Designing a Minibinder Against an SMI1/KNR4 Family Protein

The target is an SMI1/KNR4 family protein from Undibacterium, and the sequence used here may be a single domain of it. Its site centers on a strand running from F57 to T61, with the aromatic rings of F57 and F59 available for hydrophobic contact. Around these lie Q52, the acidic residues E54, E55, E71, E72 and D100, the basic R68, and loop residues such as V14 and G102.

Target sequence: MNRQQLMALHPHIVLPPPATPEQLQVLAATLAMELPADLVSLLSVADGVAIQDEEAFLFVTLLYASARIAEETQHFRLWWQREHPAAASIDPGQLLIIADDGAGNYFALHAQPEAASLIVRLDHESGEAELCEGLDIGAFIQEMAASLEE

Starting binder sequence: SRLAARAEELGLSFQEYEFLASEAFRFYIAETRGRDAAREMFGRFEEPEKRRAAARFARELAEMIFEREPELREAPGGSMRQLYEVALEVERR

Here is the predicted structure of the unmutated complex.
Amino acid sequence: MNRQQLMALHPHIVLPPPATPEQLQVLAATLAMELPADLVSLLSVADGVAIQDEEAFLFVTLLYASARIAEETQHFRLWWQREHPAAASIDPGQLLIIADDGAGNYFALHAQPEAASLIVRLDHESGEAELCEGLDIGAFIQEMAASLEE
Amino acid sequence: SRLAARAEELGLSFQEYEFLASEAFRFYIAETRGRDAAREMFGRFEEPEKRRAAARFARELAEMIFEREPELREAPGGSMRQLYEVALEVERR
Repeated sequence: MNRQQLMALHPHIVLPPPATPEQLQVLAATLAMELPADLVSLLSVADGVAIQDEEAFLFVTLLYASARIAEETQHFRLWWQREHPAAASIDPGQLLIIADDGAGNYFALHAQPEAASLIVRLDHESGEAELCEGLDIGAFIQEMAASLEE
Repeated sequence: SRLAARAEELGLSFQEYEFLASEAFRFYIAETRGRDAAREMFGRFEEPEKRRAAARFARELAEMIFEREPELREAPGGSMRQLYEVALEVERR
């Protein structure tokens, strides 16, 4: 997706400048992981995607900026270590927290070396994780934006 | 944006404004967010001066919503009411 396509998703889209290579390197280093190519491609178009409508009091982040991905992913890893030490089947070192829906769900990319990243919905209250079938990161952002136009 | 300009007047960065606005929106649409979530939100601001500024901004956002939807101010156990009350507590420190 390019900036024009992102701007067309909703009347009140806010796009920061593209993430710099240095910002992406800091993100990878902070999380001690190789970033998924699909995430790098999207952040290289815009360092986050948000909807901000002050009149309707609508403030939704469709994609976190790189710095917030780092913060939210580190918080998730610390929370996971405390609450789910080794009983869960999910490796938190393979997840990046990229968005939320404002209703108790966080959305993560599950990094995969030989496949497109998967979207995982994390229920904040239960700690359960569910794969979002058939969605890549671009389709996810489009669906999140479309759900808000109604 | 008027809200972004107001946050800047209070000493908040643009990123801090975006975080606070998005978190307040979560309280606005959520039925079950409570005081613990509000305290966690403000706890992300380590410096007391920044934390008080964040609380003041969040209180002002809640007041804007209450003017538009007065029933939310009076809702028993309502998420926006609890955010507002915690913001007042944090501001007073």

The binder is a helical protein of 93 residues. Its second helix lies against the target's strand, its fourth helix reaches the target's F57, and its N-terminus meets the target's E54. Each round edits the parent, meaning the best design so far, and is compared with it. All structures and binding effects described here, however plausible, are computed rather than measured.

Round 1. L61R in the binder is predicted to weaken binding to the target greatly. In the parent, L61 of the fourth helix rests against the target's F57, whereas the variant cannot be placed reliably on the target. A likely reason is that arginine brings a charge into a contact that suits a hydrocarbon side chain. The parent stands.

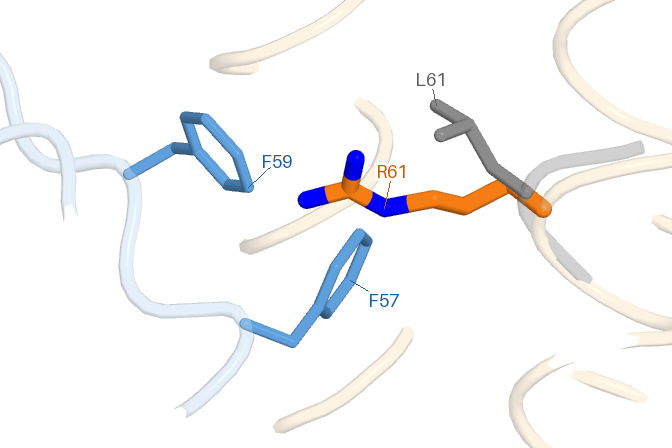
L61R near the target's F57 and F59, with the variant laid onto the earlier design's pose; in the close-ups, old side chains are gray, new ones orange and target residues blue. Only one of the repeated predictions is pictured each time, with dashes for its possible hydrogen bonds; the text counts only contacts that most of the models share.

Round 2. For the A21V variant, we'd expect binding to be on par with the parent's. Alanine and valine at this second-helix position both contact the target's F59, while the binder's R26 loses its packing against the target's Y106. The extra bulk seems to fit without adding anything useful, and alanine stays.

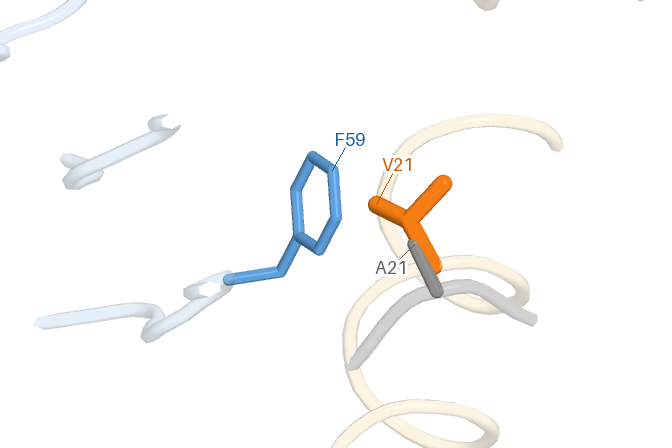
A21V beside the target's F59.

Round 3. With A4N, R44K and L61N, the binder may well bind far less avidly, according to the prediction. In the parent, A4 grazes the target's E54, R44 forms a salt bridge with its E72 and leans on its H75, and L61 meets its F57. The variant has no dependable bound structure. A polar residue at 61 is a suspect, given round 1, but the edits cannot be judged separately. None is kept.

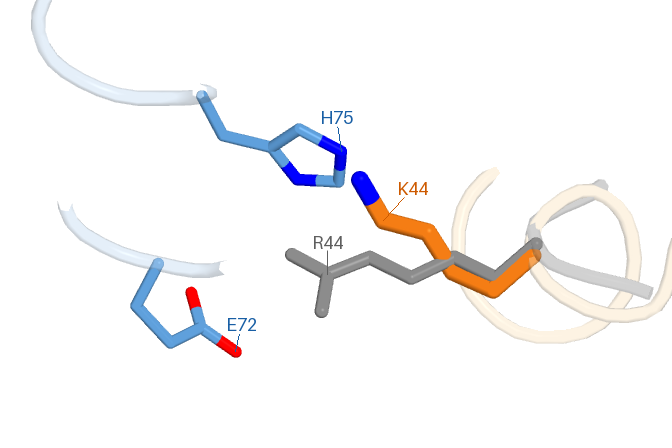
R44K near the target's E72 and H75, with the variant laid onto the earlier design's pose.

Round 4. Y17F in the binder strengthens predicted binding. Either ring at this second-helix position lies against the target's Q52, and the tyrosine's hydroxyl makes no hydrogen bond to the target. Removing it may spare the cost of shielding a polar group from water. The contacts themselves do not explain the gain, since the binder's R26 actually loses interactions with the target's D100 and Y106. This variant becomes the parent.

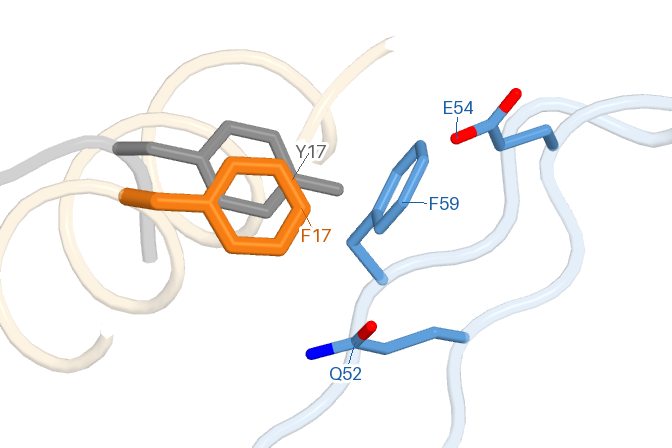
Y17F with the target's Q52, E54 and F59.

Round 5. For the variant with E23D and Y28I, we'd expect binding to be much weaker than the parent's. Both positions are in the second helix, where E23 has no lasting target contact in this parent and Y28 sits against the target's F57. The edited binder has no convincing placement. Isoleucine may be a poor substitute for a broad aromatic face, and aspartate favors helices less than glutamate, so either edit could be responsible. Both are dropped.

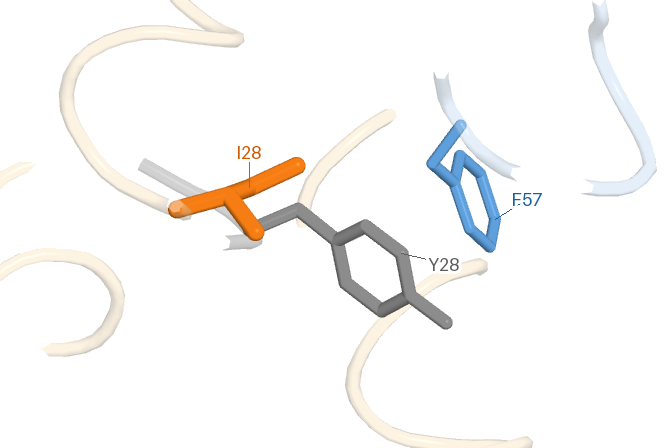
Y28I beside the target's F57.

Round 6. With S1H and L3M, the modelled binder may well hold the target far less tightly. S1 hydrogen-bonds to the target's E54, which histidine only brushes. M3, in the first helix, keeps the leucine's backbone hydrogen bond to E54 and its contacts with E54 and F59 of the target. The lost serine bond is the visible difference, though methionine's greater flexibility could also matter. The parent is unchanged.

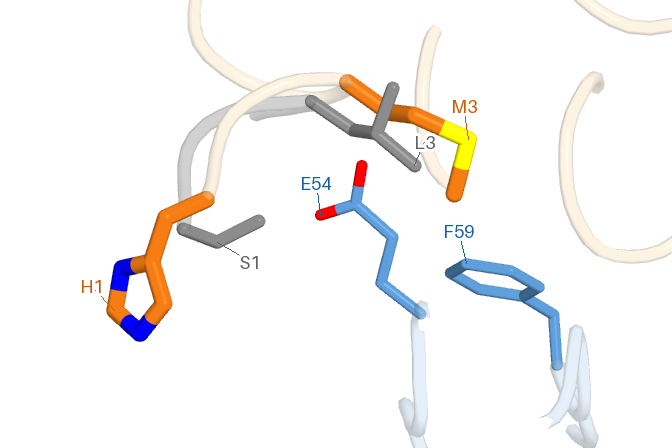
L3M and S1H with the target's E54 and F59.

Round 7. I65V and Q82L in the binder leave predicted binding about as it is. Valine in the fourth helix reaches the target's F57 just as isoleucine does, and position 82, in the sixth helix, makes no persistent target contact in either form. A salt bridge appears between the binder's E23 and the target's R68 without evident benefit. Position 65 seems to tolerate the smaller side chain, but the pair is not carried forward.

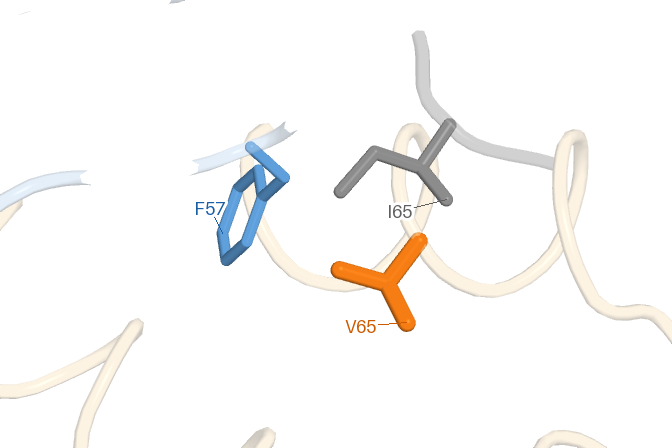
I65V against the target's F57.

Round 8. For the variant with F14Y and S22T, we'd expect binding to be much stronger than the parent's. Both edits fall in the second helix. F14 only skims the target's V14 and Q52, whereas tyrosine hydrogen-bonds to Q52. S22 has glancing contact with the target's F59, T61 and R68, whereas threonine hydrogen-bonds to T61, and the binder's E18 now bonds to T61 as well. Turning loose contacts into directed polar ones probably explains the gain, although the credit cannot be divided between the edits. Both enter the parent.

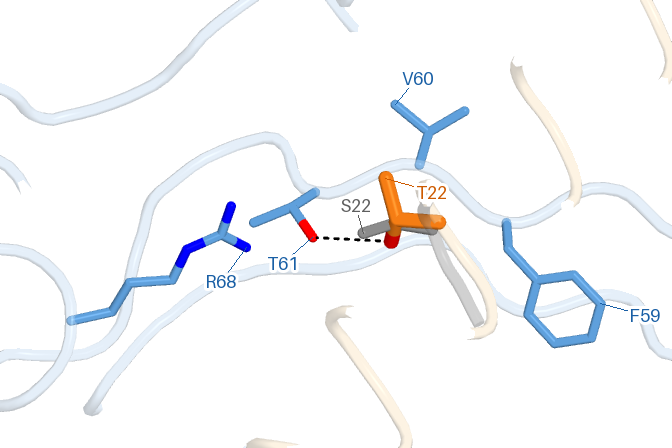
S22T among the target's F59, V60, T61 and R68.

Round 9. With F17N, F25L and R68F, the binder is predicted to bind far less avidly. In this parent, F17 lightly touches the target's Q52 and F59, F25 spreads across its F57, L58, F59 and V60, and the binder's R68 hydrogen-bonds to the backbone of the target's E55. No trustworthy complex emerges for the variant. Losing the central ring at 25 is a plausible cause, but the other edits may contribute. All are discarded.

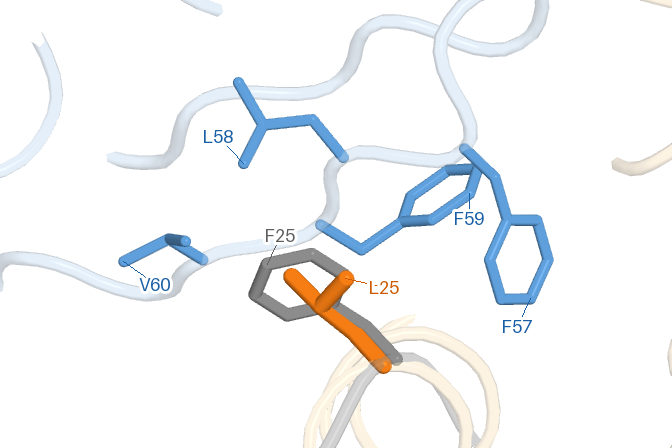
F25L near the target's F57, L58, F59 and V60, with the variant laid onto the earlier design's pose.

Round 10. E18Y in the binder sharply weakens predicted binding. The glutamate hydrogen-bonds to the target's T61, while the tyrosine lies against its A50 and Q52 instead. The binder's T22 also loses its bond to T61, and its A24 loses contact with the target's F57. The new packing apparently cannot repay the loss of the polar anchor at T61, so E18 stays.

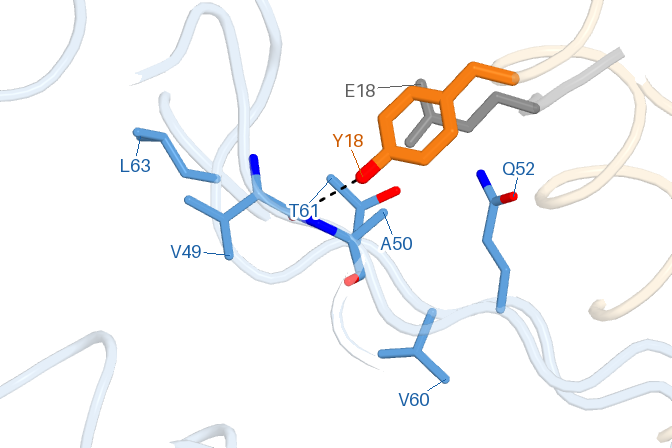
E18Y with the target's V49, A50, Q52, V60, T61 and L63.

Round 11. For the variant with R2M and L3S, we'd expect binding to be far weaker than the parent's. The backbone hydrogen bond from R2 to the target's E54 disappears. Position 3 gives up the target's E54 and F59, and the serine bonds to its Q52 instead. The binder's R6 gains a salt bridge to the target's E54, but its R26 and R33 lose bonds to the target backbone at D100 and G102. Changes so far from the edits suggest that the whole binder shifts. Neither edit is kept.

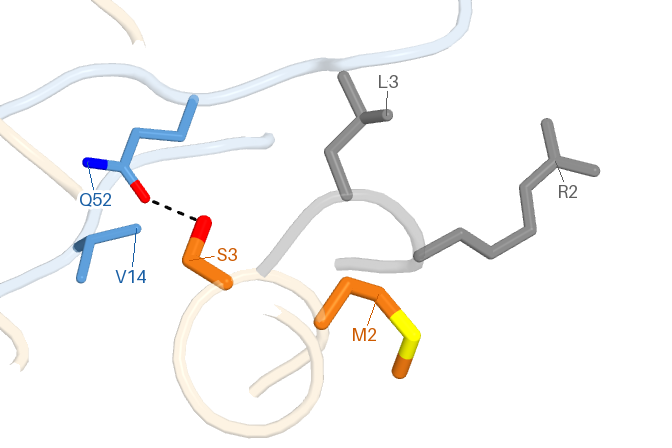
L3S and R2M with the target's V14 and Q52, the old binder laid onto the new pose.

Round 12. With R68W, the binder may well bind just as before, going by the prediction. This fourth-helix position exchanges a hydrogen bond to the backbone of the target's E55 for ring contact with its F57, and the binder's R44 gains a salt bridge to the target's E71. The gains and the loss seem to cancel, which suggests that a positive charge is not essential here. The parent stands.

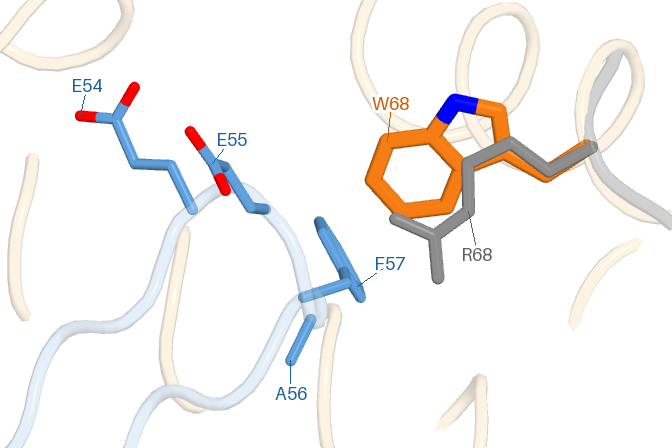
The binder's R68W with the target's E54, E55, A56 and F57.

Round 13. L3A in the binder is predicted to weaken binding severely. Leucine rests on the target's E54 and F59, whereas alanine contacts its V14. As in round 11, the binder's A24 parts from the target's F57 and its R33 loses the bond to G102. This single edit shows that position 3 matters in its own right, probably because leucine's size and shape help seat the first helix. L3 is retained.

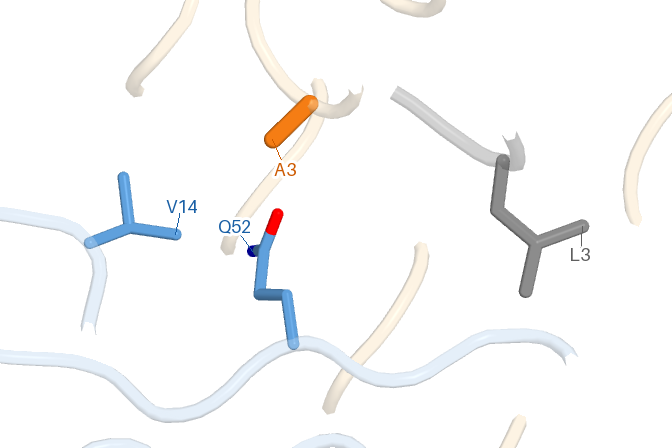
L3A with the target's V14 and Q52, the old binder laid onto the new pose.

Round 14. For the A21I variant, we'd expect binding to be much weaker than the parent's. Isoleucine still meets the target's F59, but the binder's T22 switches its hydrogen bond from the target's T61 to its R68. The binder's A24 and R26 also lose contacts with the target's F57 and the backbone of D100, and new polar contacts elsewhere do not compensate. Valine was tolerated in an earlier parent, so isoleucine may exceed the available room and displace the helix. Alanine stays.

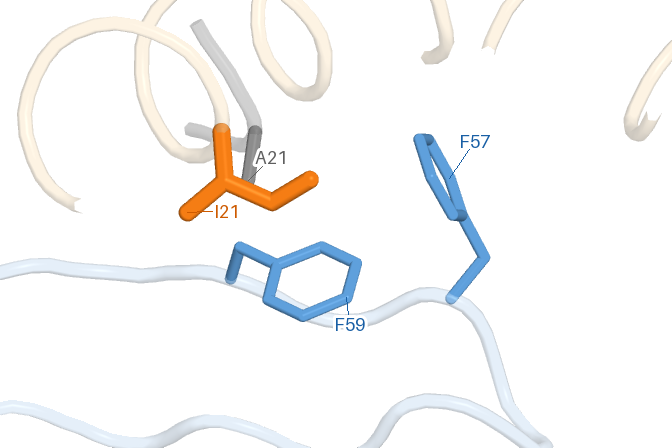
A21I beside the target's F57 and F59.

Round 15. With R2Y, Y14M and F17M, the binder may well bind far less avidly in the model. In the parent, the backbone of R2 bonds to the target's E54, Y14 bonds to its Q52, and F17 lies lightly on its Q52 and F59. The variant's position on the target is too uncertain to read contacts from. Methionine cannot replace tyrosine's hydroxyl or either flat ring, which may matter, but no single edit can be blamed. The parent is unchanged.

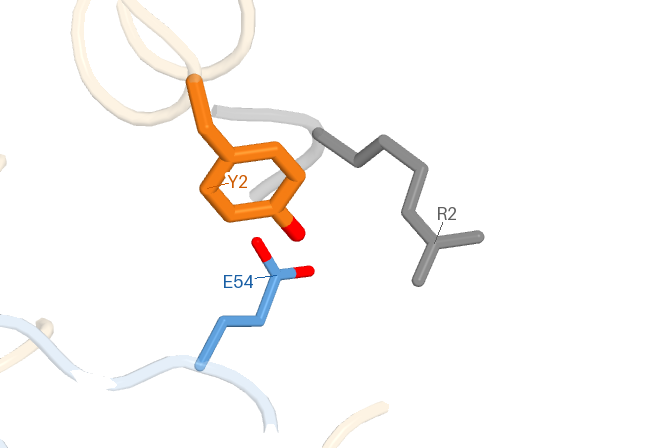
R2Y near the target's E54, with the variant laid onto the earlier design's pose.

Round 16. I65V, R68K and R93Q in the binder together strengthen predicted binding. V65 keeps the contact with the target's F57, K68 keeps the hydrogen bond to the backbone of its E55, and the C-terminal residue 93 has no regular target contact before or after. The binder's R44 gains a salt bridge to the target's E71. That bridge also appeared in round 12 without a net gain, so the contacts leave the improvement largely unexplained. All three edits pass into the parent.

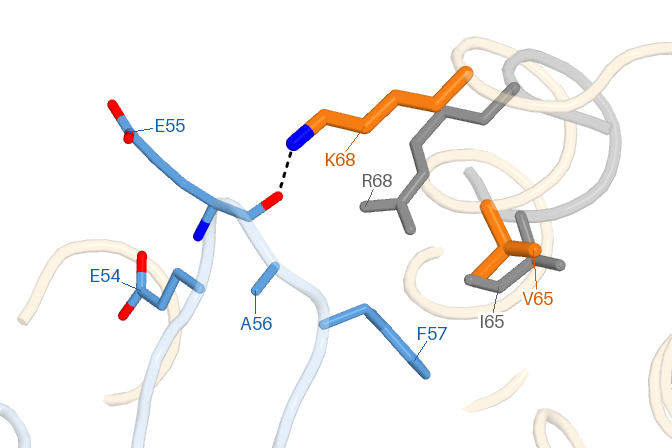
The binder's R68K and I65V with the target's E54, E55, A56 and F57.

Round 17. For the T22L variant, we'd expect binding to be far weaker than the parent's. Threonine hydrogen-bonds to the target's T61, while leucine only brushes the target's F59, V60, T61, Y64, R68 and D100. The binder's E18 loses its own bond to T61, and its R26 and R33 lose theirs to the target backbone. A larger side chain with no hydroxyl probably unseats this stretch of helix. T22 stays.

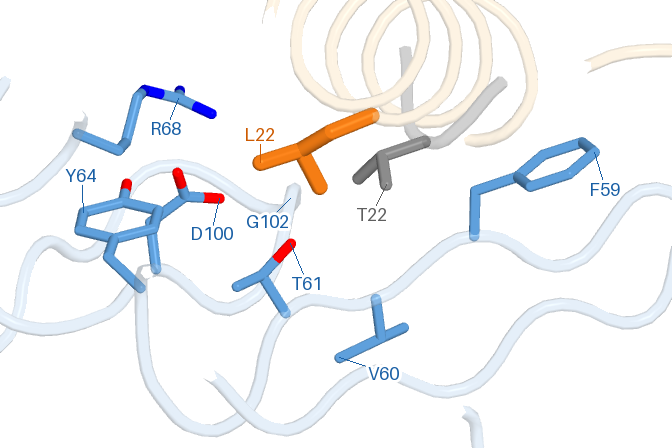
T22L among the target's F59, V60, T61, Y64, R68, D100 and G102.

The best design overall is the variant from round 16, which carries F14Y, Y17F, S22T, I65V, R68K and R93Q. It is predicted to bind far better than the starting design, and its interface is modelled with confidence.

Final binder sequence: SRLAARAEELGLSYQEFEFLATEAFRFYIAETRGRDAAREMFGRFEEPEKRRAAARFARELAEMVFEKEPELREAPGGSMRQLYEVALEVERQ

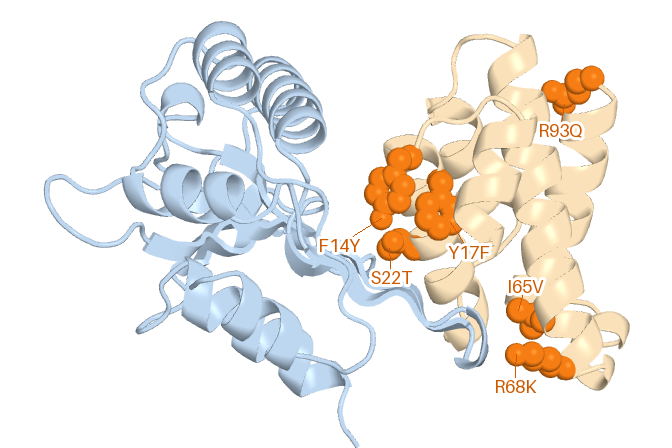
The whole final complex, with the target pale blue, the binder pale orange and the side chains that differ from the start as orange spheres.

The predictions favor a binder that covers the target's F57 and F59 with a closely fitted hydrophobic surface. The binder's F25 lies at the center, with A24, Y28, L61 and V65 around the target's F57, and L3 and A21 on its F59. Position 3 does best with leucine, position 21 with a small side chain, and position 61 with a nonpolar one. The rings at 25 and 28 seem worth keeping, though each was replaced only alongside other edits.

Around this core, the predictions favor well-placed polar groups. The binder's Y14 bonds to the target's Q52, beside a phenylalanine at 17, and its E18 and T22 both bond to the target's T61. At the edges, the binder's S1 holds the target's E54, its R26 and R33 hold D100 and G102, and its R44 pairs with E71 and E72. Binder position 68 is more permissive, accepting arginine, lysine or tryptophan. The changes to avoid are a charge at 61, a shortened side chain at 3, extra bulk on the scale of isoleucine at 21, and large hydrophobic replacements at 18 or 22 that give up the hydrogen bonds to the target's T61.